Client: The target is a plasmid stabilization protein from unclassified Candidatus Peregrinibacteria: MTDKIQKFFDSQDEKTKARLKKKLEDVEDNPFYGRNIKRMAGYGKNVYRLRVGDIRIIYLVNSNRSIEILDVDYRGNIY

The starting antibody Fv, with each chain numbered sequentially, is: VH: EVQLQQSGPELVKPGASVKMSCKASGYTSTRPIMHWVKQKPGQGLEWIGFISPSDGTPKYNEKFKGKATLTSDKSSSTAYMELSSLTSKDSAVYYCARFRRLLYPESYWGQGTTLTVSS VL: DVLMTQTPLSLPVSLGDQASISCRSSQSLLNSNGITYLEWYLQKPGQSPKLLIYKVSNRASGVPDRFSGSGSGTDFTLKISRVEAEDLGVYYCFQRLENLMTFGGGTKLEIK

Here is the predicted structure of the unmutated complex.
């Protein structure tokens, strides 16, 4: 996770941080499917987007099942 | 907050099979990815494999193919490991573990299930 | 399979000393995504293992900064700058490059 991405997460209020933590833990267990998950065709193999309110998180799913966050920002700033 | 509760100790005879469980609690996901690890008394850790309910296929260390069978119950956040054709070499503590690597990296381990295979 | 070789097997130290533990893999742990999937664990006596380091050099939550990881490719090092009594136990390196994972054989950190 890059310093930019970490700073984005650290800048959120405590309620939002707790919500993000919970949603990202769910993604680690089930990265491919969910109401807030979309495959990002055209961005490369196994790239997905998670929505958390107005926050969008772009992530990669590796063969070892690790998740790598590629980008994070508010809706409209990330695409 | 996250707890992994493993089934109790097992004493079995050679040639038998045993199925042990690992239930995740304190977390809302009912489909946890679960790793399993063996540790013989006074010895190091051996990775057995993991199961991911989302892709349905467990992955095994080659050493444990045919010995271990990993399954899960999607409805109860419970993972299982069955060990077959037991010998004294299978006597060990067996851990389940969950790995978290995103926001605040941690690992969560069960308390271990002791298996004793005795004649 | 990726073999993981740790040295030394046992590392006697005095409290306050620096400790250095080596881990070597039989093949590169660098993924095509540019990330190296090497971790370190500590198992204290009577306890389950705990994560210390992930991705070679990143400390897990609550791990003191006297622990540092370094290395690349096939050669990795864990250093403890000032050993404390709570650091005693067995250290394991762990590779998770692909969907087949391997622990090193362990290094016991103990009082001289």
């Amino acid at each position: 996770m890059t310093d930019k991405i970490q700073k984005f997460f650290d800048s959120q209020d405590e309620k939002t941080k707790a919500r993000l933590k919970k949603k990202l833990e769910d993604v680690e267990d089930n990265p491919f499917y969910g109401r807030n998950i979309k495959r990002m065709a055209g961005y490369g193999k196994n790239v997905y987007r998670l929505r958390v309110g107005d926050i969008r998180i772009i992530y990669l799913v590796n063969s070892n099942r690790s998740i790598e966050i590629l980008d994070v920002d508010y809706r409209g700033n990330i695409y | 907050e996250v707890q992994l509760q493993q089934s109790g100790p097992e004493l079995v005879k050679p040639g038998a099979s045993v199925k042990m469980s690992c239930k995740a609690s304190g977390y809302t996901s009912t489909r946890p990815i679960m790793h399993w690890v063996k540790q013989k008394p006074g010895q190091g850790l051996e990775w057995i494999g993991f199961i991911s309910p989302s892709d349905g296929t467990p992955k095994y260390n080659e050493k444990f193919k045919g010995k271990a069978t990993l399954t899960s119950d999607k409805s109860s956040s419970t993972a299982y490991m069955e060990l077959s054709s037991l010998t004294s070499k299978d006597s060990a503590v067996y851990y389940c573990a969950r790995f978290r690597r995103l926001l605040y990296p941690e690992s969560y381990w069960g308390q271990g299930t002791t298996l004793t295979v005795s004649s | 399979d990726v073999l993981m070789t740790q040295t030394p097997l046992s590392l006697p130290v005095s409290l306050g000393d620096q400790a250095s533990i080596s881990c070597r893999s039989s093949q590169s742990l660098l993924n095509s995504n540019g990330i190296t999937y090497l971790e370190w664990y500590l198992q204290k006596p009577g306890q389950s293992p705990k994560l210390l380091i992930y991705k070679v050099s990143n400390r897990a939550s609550g791990v003191p900064d006297r622990f540092s990881g370094s290395g690349s490719g096939t050669d990795f090092t864990l250093k403890i700058s000032r050993v404390e009594a709570e650091d005693l136990g067995v250290y394991y390196c762990f590779q998770r490059l692909e969907n087949l994972m391997t622990f090193g054989g362990g290094t016991k950190l103990e009082i001289k």

Consultant: All structures and binding changes here are computed predictions, not measurements.

Client: Does the heavy-chain R31N+S54Y+L103Y mutant lose affinity for the target?

Consultant: Yes, predicted affinity falls sharply. In the parent, heavy-chain Arg31 and Ser54 sit by target Asn30, while Leu103 nestles against target Phe9, Leu20, Lys21 and Leu24. The mutant has no reliable pose to show which mutation hurts.

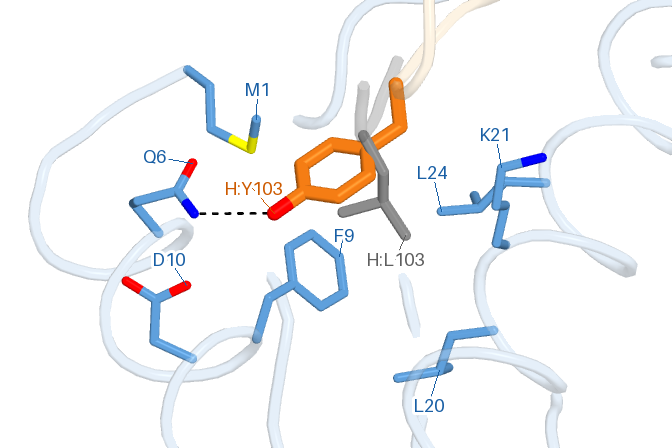
Heavy-chain L103Y near target Phe9, Leu20 and Leu24, with the old side chain gray, the new orange and target residues blue. These views use one predicted model apiece and draw its polar contacts as dashes; the discussion ignores those that don't recur across predictions.

Client: Following heavy-chain R31N+R101T, how does binding compare with the parent's?

Consultant: It is predicted to be worse. Heavy-chain Asn31 leans on target Asp29, and Thr101, like the arginine, hydrogen-bonds to target Glu28. However, the antibody shifts and heavy-chain Ile33 and Arg98 lose target Asp29, a plausible cost.

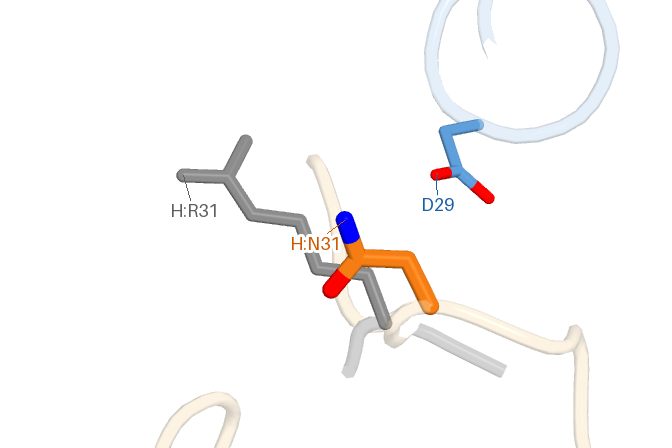
Heavy-chain R31N beside target Asp29, with the parent overlaid on the new pose.

Client: Does heavy-chain S54Y+T57E+R101T strengthen binding?

Consultant: No, modelled binding gets much weaker, with no dependable pose. The parent's Thr57 makes no steady contact, but its Arg101 bonds to target Glu28 and its Ser54 touches target Asn30, where tyrosine may be too bulky.

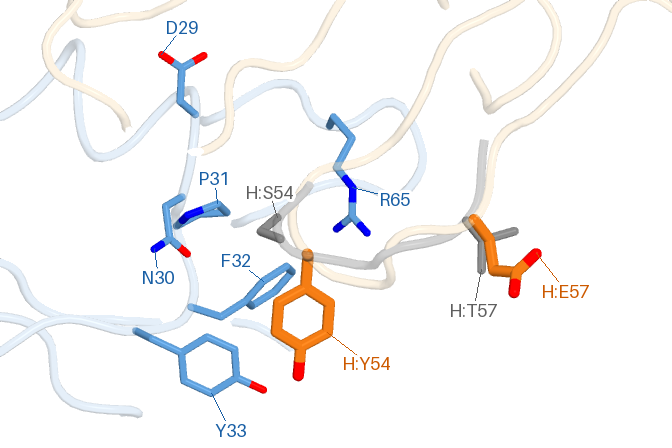
Heavy-chain S54Y+T57E, overlaid on the parent's pose, near target Asn30 and Arg65.

Client: Say whether heavy-chain S29Y+P32Y raises binding.

Consultant: It doesn't; predicted binding plunges, and the placement is uncertain. The parent's Ser29 hydrogen-bonds to target Asp29, which its Pro32 grazes. Two large rings may crowd or reshape this loop.

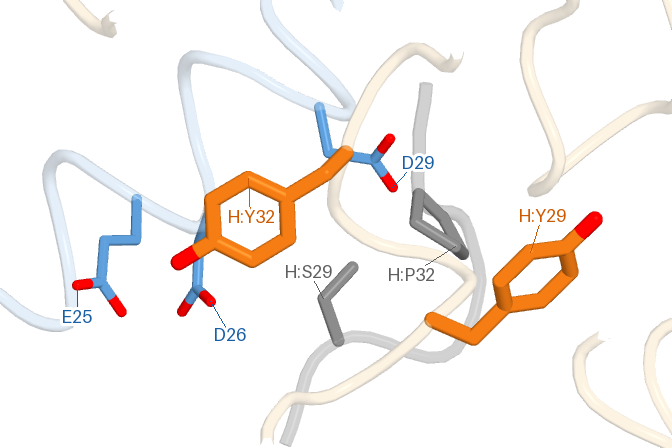
Heavy-chain S29Y+P32Y near target Glu25, Asp26 and Asp29.

Client: Would heavy-chain R101T+L103Y likely compromise the hold on the target?

Consultant: Unlikely; the hold is expected to tighten, and this becomes the parent. Heavy-chain Tyr103 keeps leucine's contacts and adds target Lys17, suggesting a ring suits this largely hydrophobic patch. Heavy-chain Thr101 only brushes target Glu28, but heavy-chain Arg98 and Arg100 gain salt bridges to target Glu28 and Glu68, respectively. Neither mutation can take sole credit.

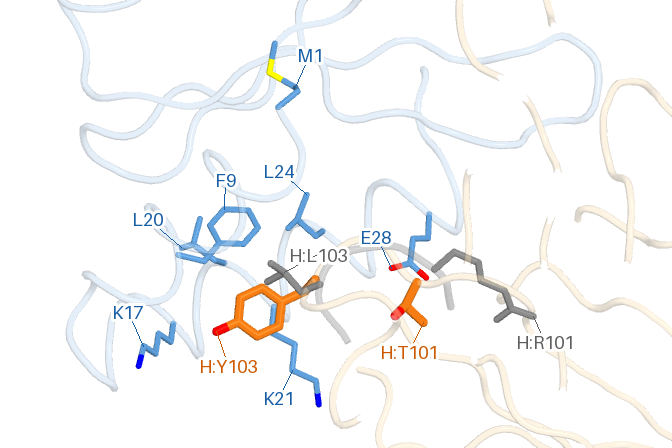
Heavy-chain R101T+L103Y near target Phe9, Lys17, Leu24 and Glu28.

Client: Does the mutant with heavy-chain Y104Q + light-chain R96I lose affinity?

Consultant: Yes, a large loss is predicted, without a trustworthy pose. In the parent, heavy-chain Tyr104 rests on target Phe9 and hydrogen-bonds to target Asp10, while light-chain Arg96 bonds through its backbone to target Asn64. Either site could matter.

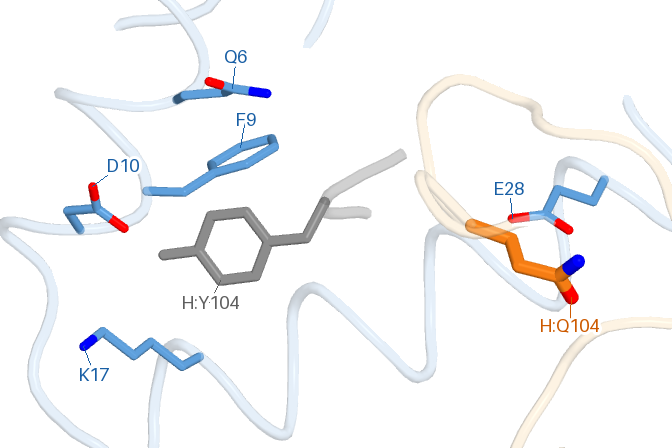
Heavy-chain Y104Q, overlaid on the parent's pose, near target Phe9 and Asp10.

Client: Following heavy-chain Y103P+Y104S, how does binding compare?

Consultant: It is modelled as worse. Heavy-chain Pro103 keeps only target Lys21, heavy-chain Ser104 has no steady partner, and the pose moves. Removing both rings probably uncovers the hydrophobic patch.

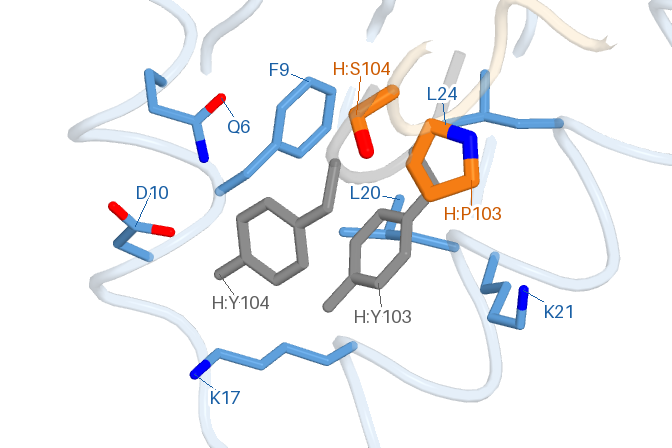
Heavy-chain Y103P+Y104S near target Phe9, Asp10 and Lys21.

Client: Does heavy-chain S54Y + light-chain I35H strengthen binding?

Consultant: No, computed binding is far weaker. The parent's heavy-chain Ser54 bonds to target Asp29's backbone, and light-chain Ile35 lies against target Glu68. Again a mutant containing S54Y lacks a credible pose, which casts suspicion on bulk there without isolating it.

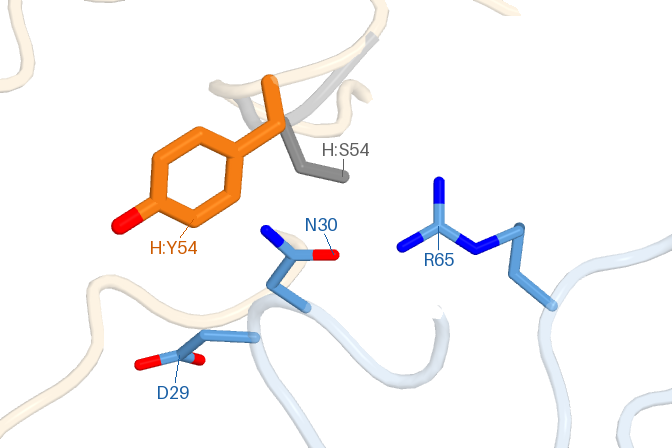
Heavy-chain S54Y, overlaid on the parent's pose, near target Asp29 and Asn30.

Client: Say whether heavy-chain R31N+G56D+Y104Q raises binding.

Consultant: It doesn't; it lowers predicted binding. Heavy-chain positions 31 and 56 still make little or no contact, while Gln104 gives up target Phe9 and Asp10. The salt bridges from heavy-chain Arg98 and Arg100 to target Glu28 and Glu68 also vanish, which may contribute.

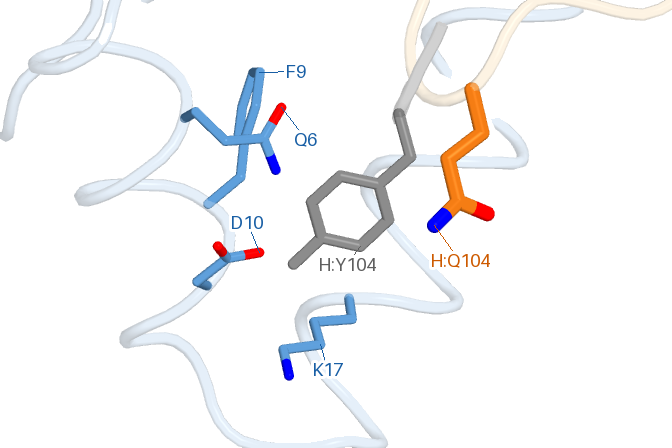
Heavy-chain Y104Q near target Phe9 and Asp10.

Client: Would heavy-chain D55V+L102F + light-chain N99R likely compromise the hold?

Consultant: Yes, severely, by prediction. Heavy-chain Val55 cannot keep aspartate's salt bridge to target Arg65. As the pose shifts, heavy-chain Phe102 trades target Leu24, Glu28 and Ile67 for Ile5 and Phe9, perhaps because it outgrows leucine's niche. Light-chain Arg99 only skims target Asn64, where asparagine sits snugly.

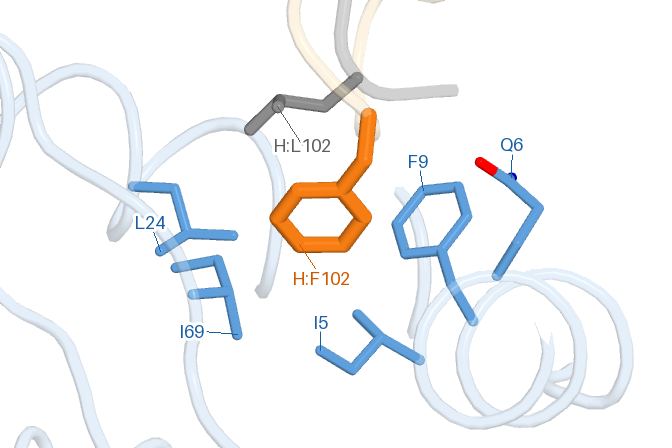
Heavy-chain L102F near target Ile5, Phe9 and Ile69, with the parent overlaid on the new pose.

Client: Does the mutant with heavy-chain R31N+Y104Q + light-chain R96I lose affinity?

Consultant: No, it gains predicted affinity and becomes the parent. Heavy-chain Gln104 leaves target Phe9 but still bonds to target Asp10, and the backbones of heavy-chain Leu102 and Gln104 now bond to target Gln6. Light-chain Ile96 loses the bond to target Asn64. Only R31N separates this from the poorly faring Y104Q+R96I mutant, so it matters here. Its contacts don't explain why: heavy-chain Asn31, like arginine, merely grazes target Asp29.

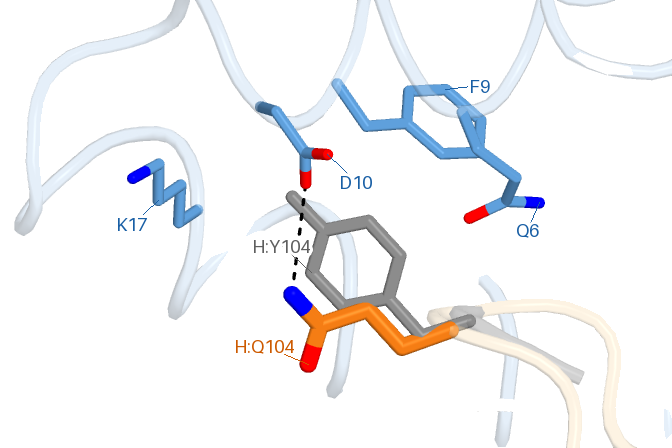
Heavy-chain Y104Q near target Gln6 and Asp10.

Client: Following light-chain Y37G+S57N+N58D, how does binding compare?

Consultant: It is predicted to be far worse, with the pose unresolved. The parent's Ser57 and Asn58 hardly engage, so the likeliest cost is removing light-chain Tyr37, which hydrogen-bonds to target Asn62 and Glu68.

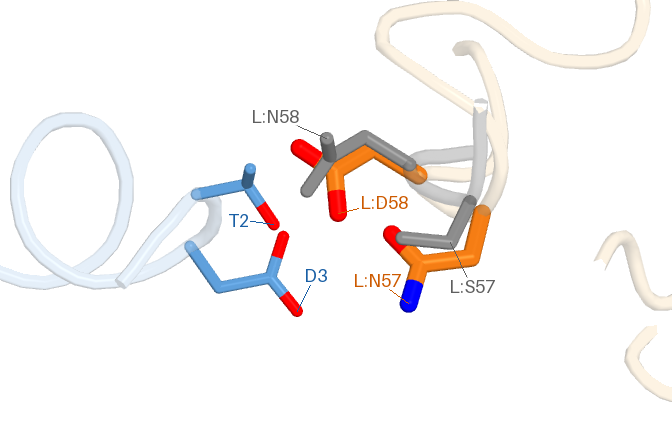
Light-chain S57N+N58D, overlaid on the parent's pose, near target Thr2 and Asp3.

Client: Does heavy-chain Y27R+D55N+R100A strengthen binding?

Consultant: No, modelled binding weakens greatly, and no clear pose emerges. The parent's Tyr27 contacts target Glu25, while its Asp55 and Arg100 pair with target Arg65 and Glu68. Neutral replacements cannot form those salt bridges, a likely penalty.

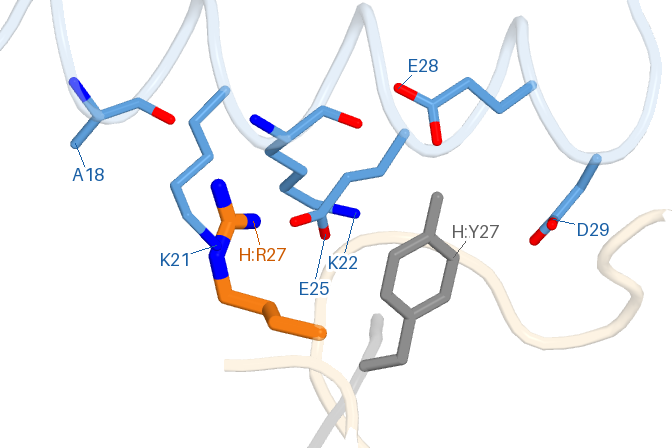
Heavy-chain Y27R, overlaid on the parent's pose, near target Lys22 and Glu25.

Client: Say whether heavy-chain L102I+Y103F + light-chain Y54S raises binding.

Consultant: It doesn't; computed binding drops steeply, leaving the placement doubtful. In the parent, heavy-chain Leu102 and Tyr103 cover the patch around target Leu24, and light-chain Tyr54 brushes target Gln6. Altered branching, a missing hydroxyl or the lost light-chain ring could each be responsible.

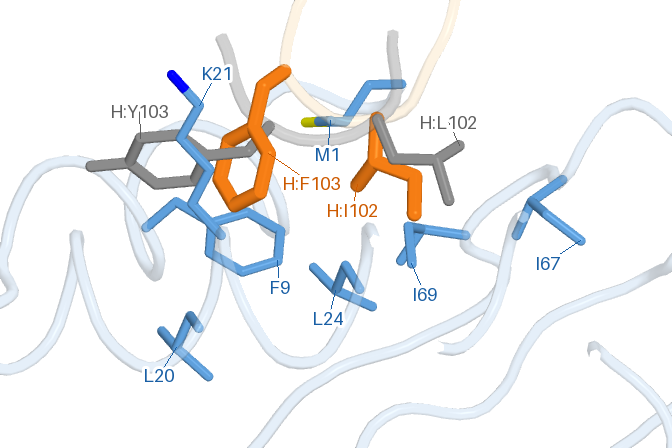
Heavy-chain L102I+Y103F near target Phe9, Leu24, Ile67 and Ile69.

Client: Would heavy-chain E106K + light-chain N99D likely compromise the hold?

Consultant: Unlikely; the predicted hold tightens, making this the parent. Where asparagine simply rests against target Asn64, light-chain Asp99 hydrogen-bonds to that residue's backbone and to target Ser63, as suits a good acceptor. Heavy-chain Gln104 loses its bond to target Asp10. Heavy-chain position 106 has no steady contact before or after, though its charge reversal could help indirectly.

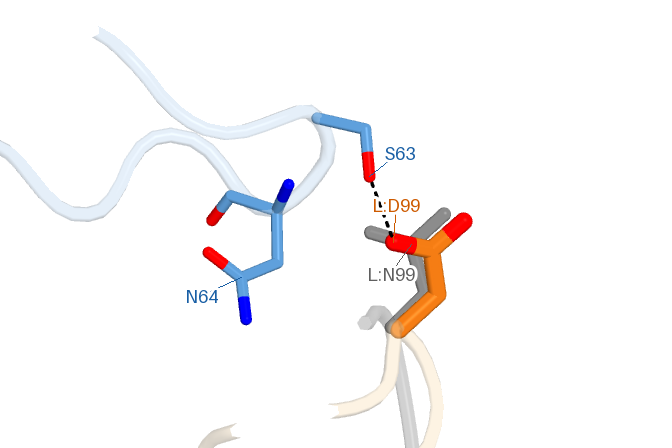
Light-chain N99D near target Ser63 and Asn64.

Client: Does the heavy-chain R100I+P105S mutant lose affinity?

Consultant: Yes, a large loss is expected. Heavy-chain Ile100 forfeits the salt bridge to target Glu68, Ser105 leaves target Gln6, and the antibody repositions. Losing both the charge and proline's rigidity may unsettle the loop.

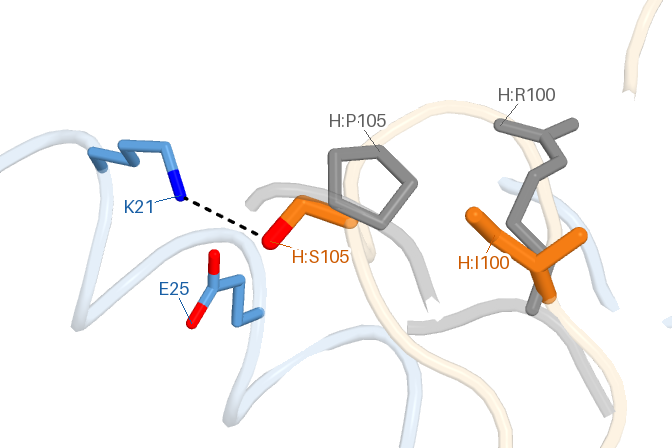
Heavy-chain R100I+P105S near target Lys21 and Glu25, with the parent overlaid on the new pose.

Client: Following heavy-chain N31L + light-chain Y54P+D99N, how does binding compare?

Consultant: It is modelled as much worse, with no convincing pose. All three parent residues make hydrogen bonds that may be disrupted: heavy-chain Asn31 through its backbone to target Asp29, light-chain Tyr54 to target Asp3, and light-chain Asp99 to target Ser63 and Asn64.

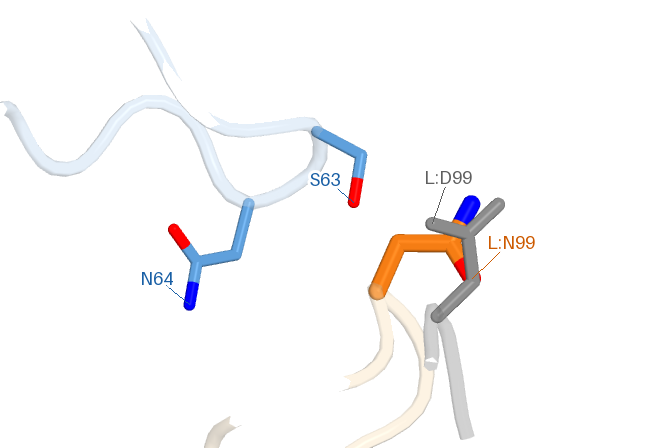
Light-chain D99N near target Ser63 and Asn64.

Client: Does heavy-chain D55P+Y103W strengthen binding?

Consultant: No, predicted binding gets weaker. Heavy-chain Trp103 keeps tyrosine's partners and adds target Lys17, but heavy-chain Pro55 loses the salt bridge to target Arg65, and heavy-chain Leu102 releases target Gln6 and Val27. Those losses may outweigh the extra contact.

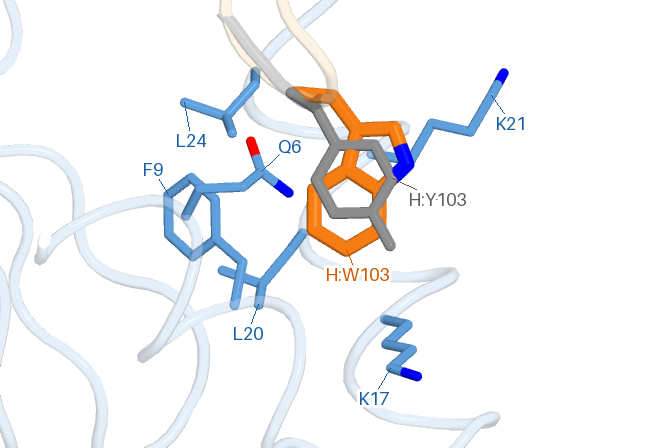
Heavy-chain Y103W near target Phe9, Lys17 and Leu24.

Client: Which design is best overall?

Consultant: The current parent, predicted to bind far better than the start, with a confidently modelled interface. It carries heavy-chain R31N+R101T+L103Y+Y104Q+E106K and light-chain R96I+N99D: VH: EVQLQQSGPELVKPGASVKMSCKASGYTSTNPIMHWVKQKPGQGLEWIGFISPSDGTPKYNEKFKGKATLTSDKSSSTAYMELSSLTSKDSAVYYCARFRTLYQPKSYWGQGTTLTVSS VL: DVLMTQTPLSLPVSLGDQASISCRSSQSLLNSNGITYLEWYLQKPGQSPKLLIYKVSNRASGVPDRFSGSGSGTDFTLKISRVEAEDLGVYYCFQILEDLMTFGGGTKLEIK

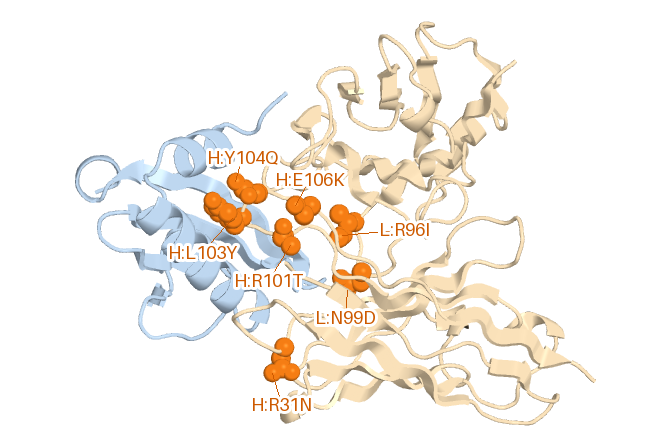
The whole final complex, target pale blue and binder pale orange, with side chains that differ from the start as orange spheres.

Client: What does this target want from a binder?

Consultant: The predictions favor a hydrophobic center, with heavy-chain Leu102 against target Leu24, Val27, Ile67 and Ile69, and heavy-chain Tyr103 against target Phe9, Leu20, Lys21 and Leu24. Around it they favor complementary charges: heavy-chain Asp55, Arg98 and Arg100 facing target Arg65, Glu28 and Glu68, respectively.

Hydrogen bonds complete the rim, from small heavy-chain Ser29 and Ser54 to target Asp29, light-chain Tyr37 and Tyr54 to target Asn62 and Asp3, and light-chain Asp99 to target Ser63 and Asn64.

The predictions disfavor mutants that put rings in place of those serines, neutralize the salt bridges or reshape the hydrophobic pair. These preferences are inferred from combinations, and the same mutation can appear in both a gain and a loss, so judge each alongside its partners.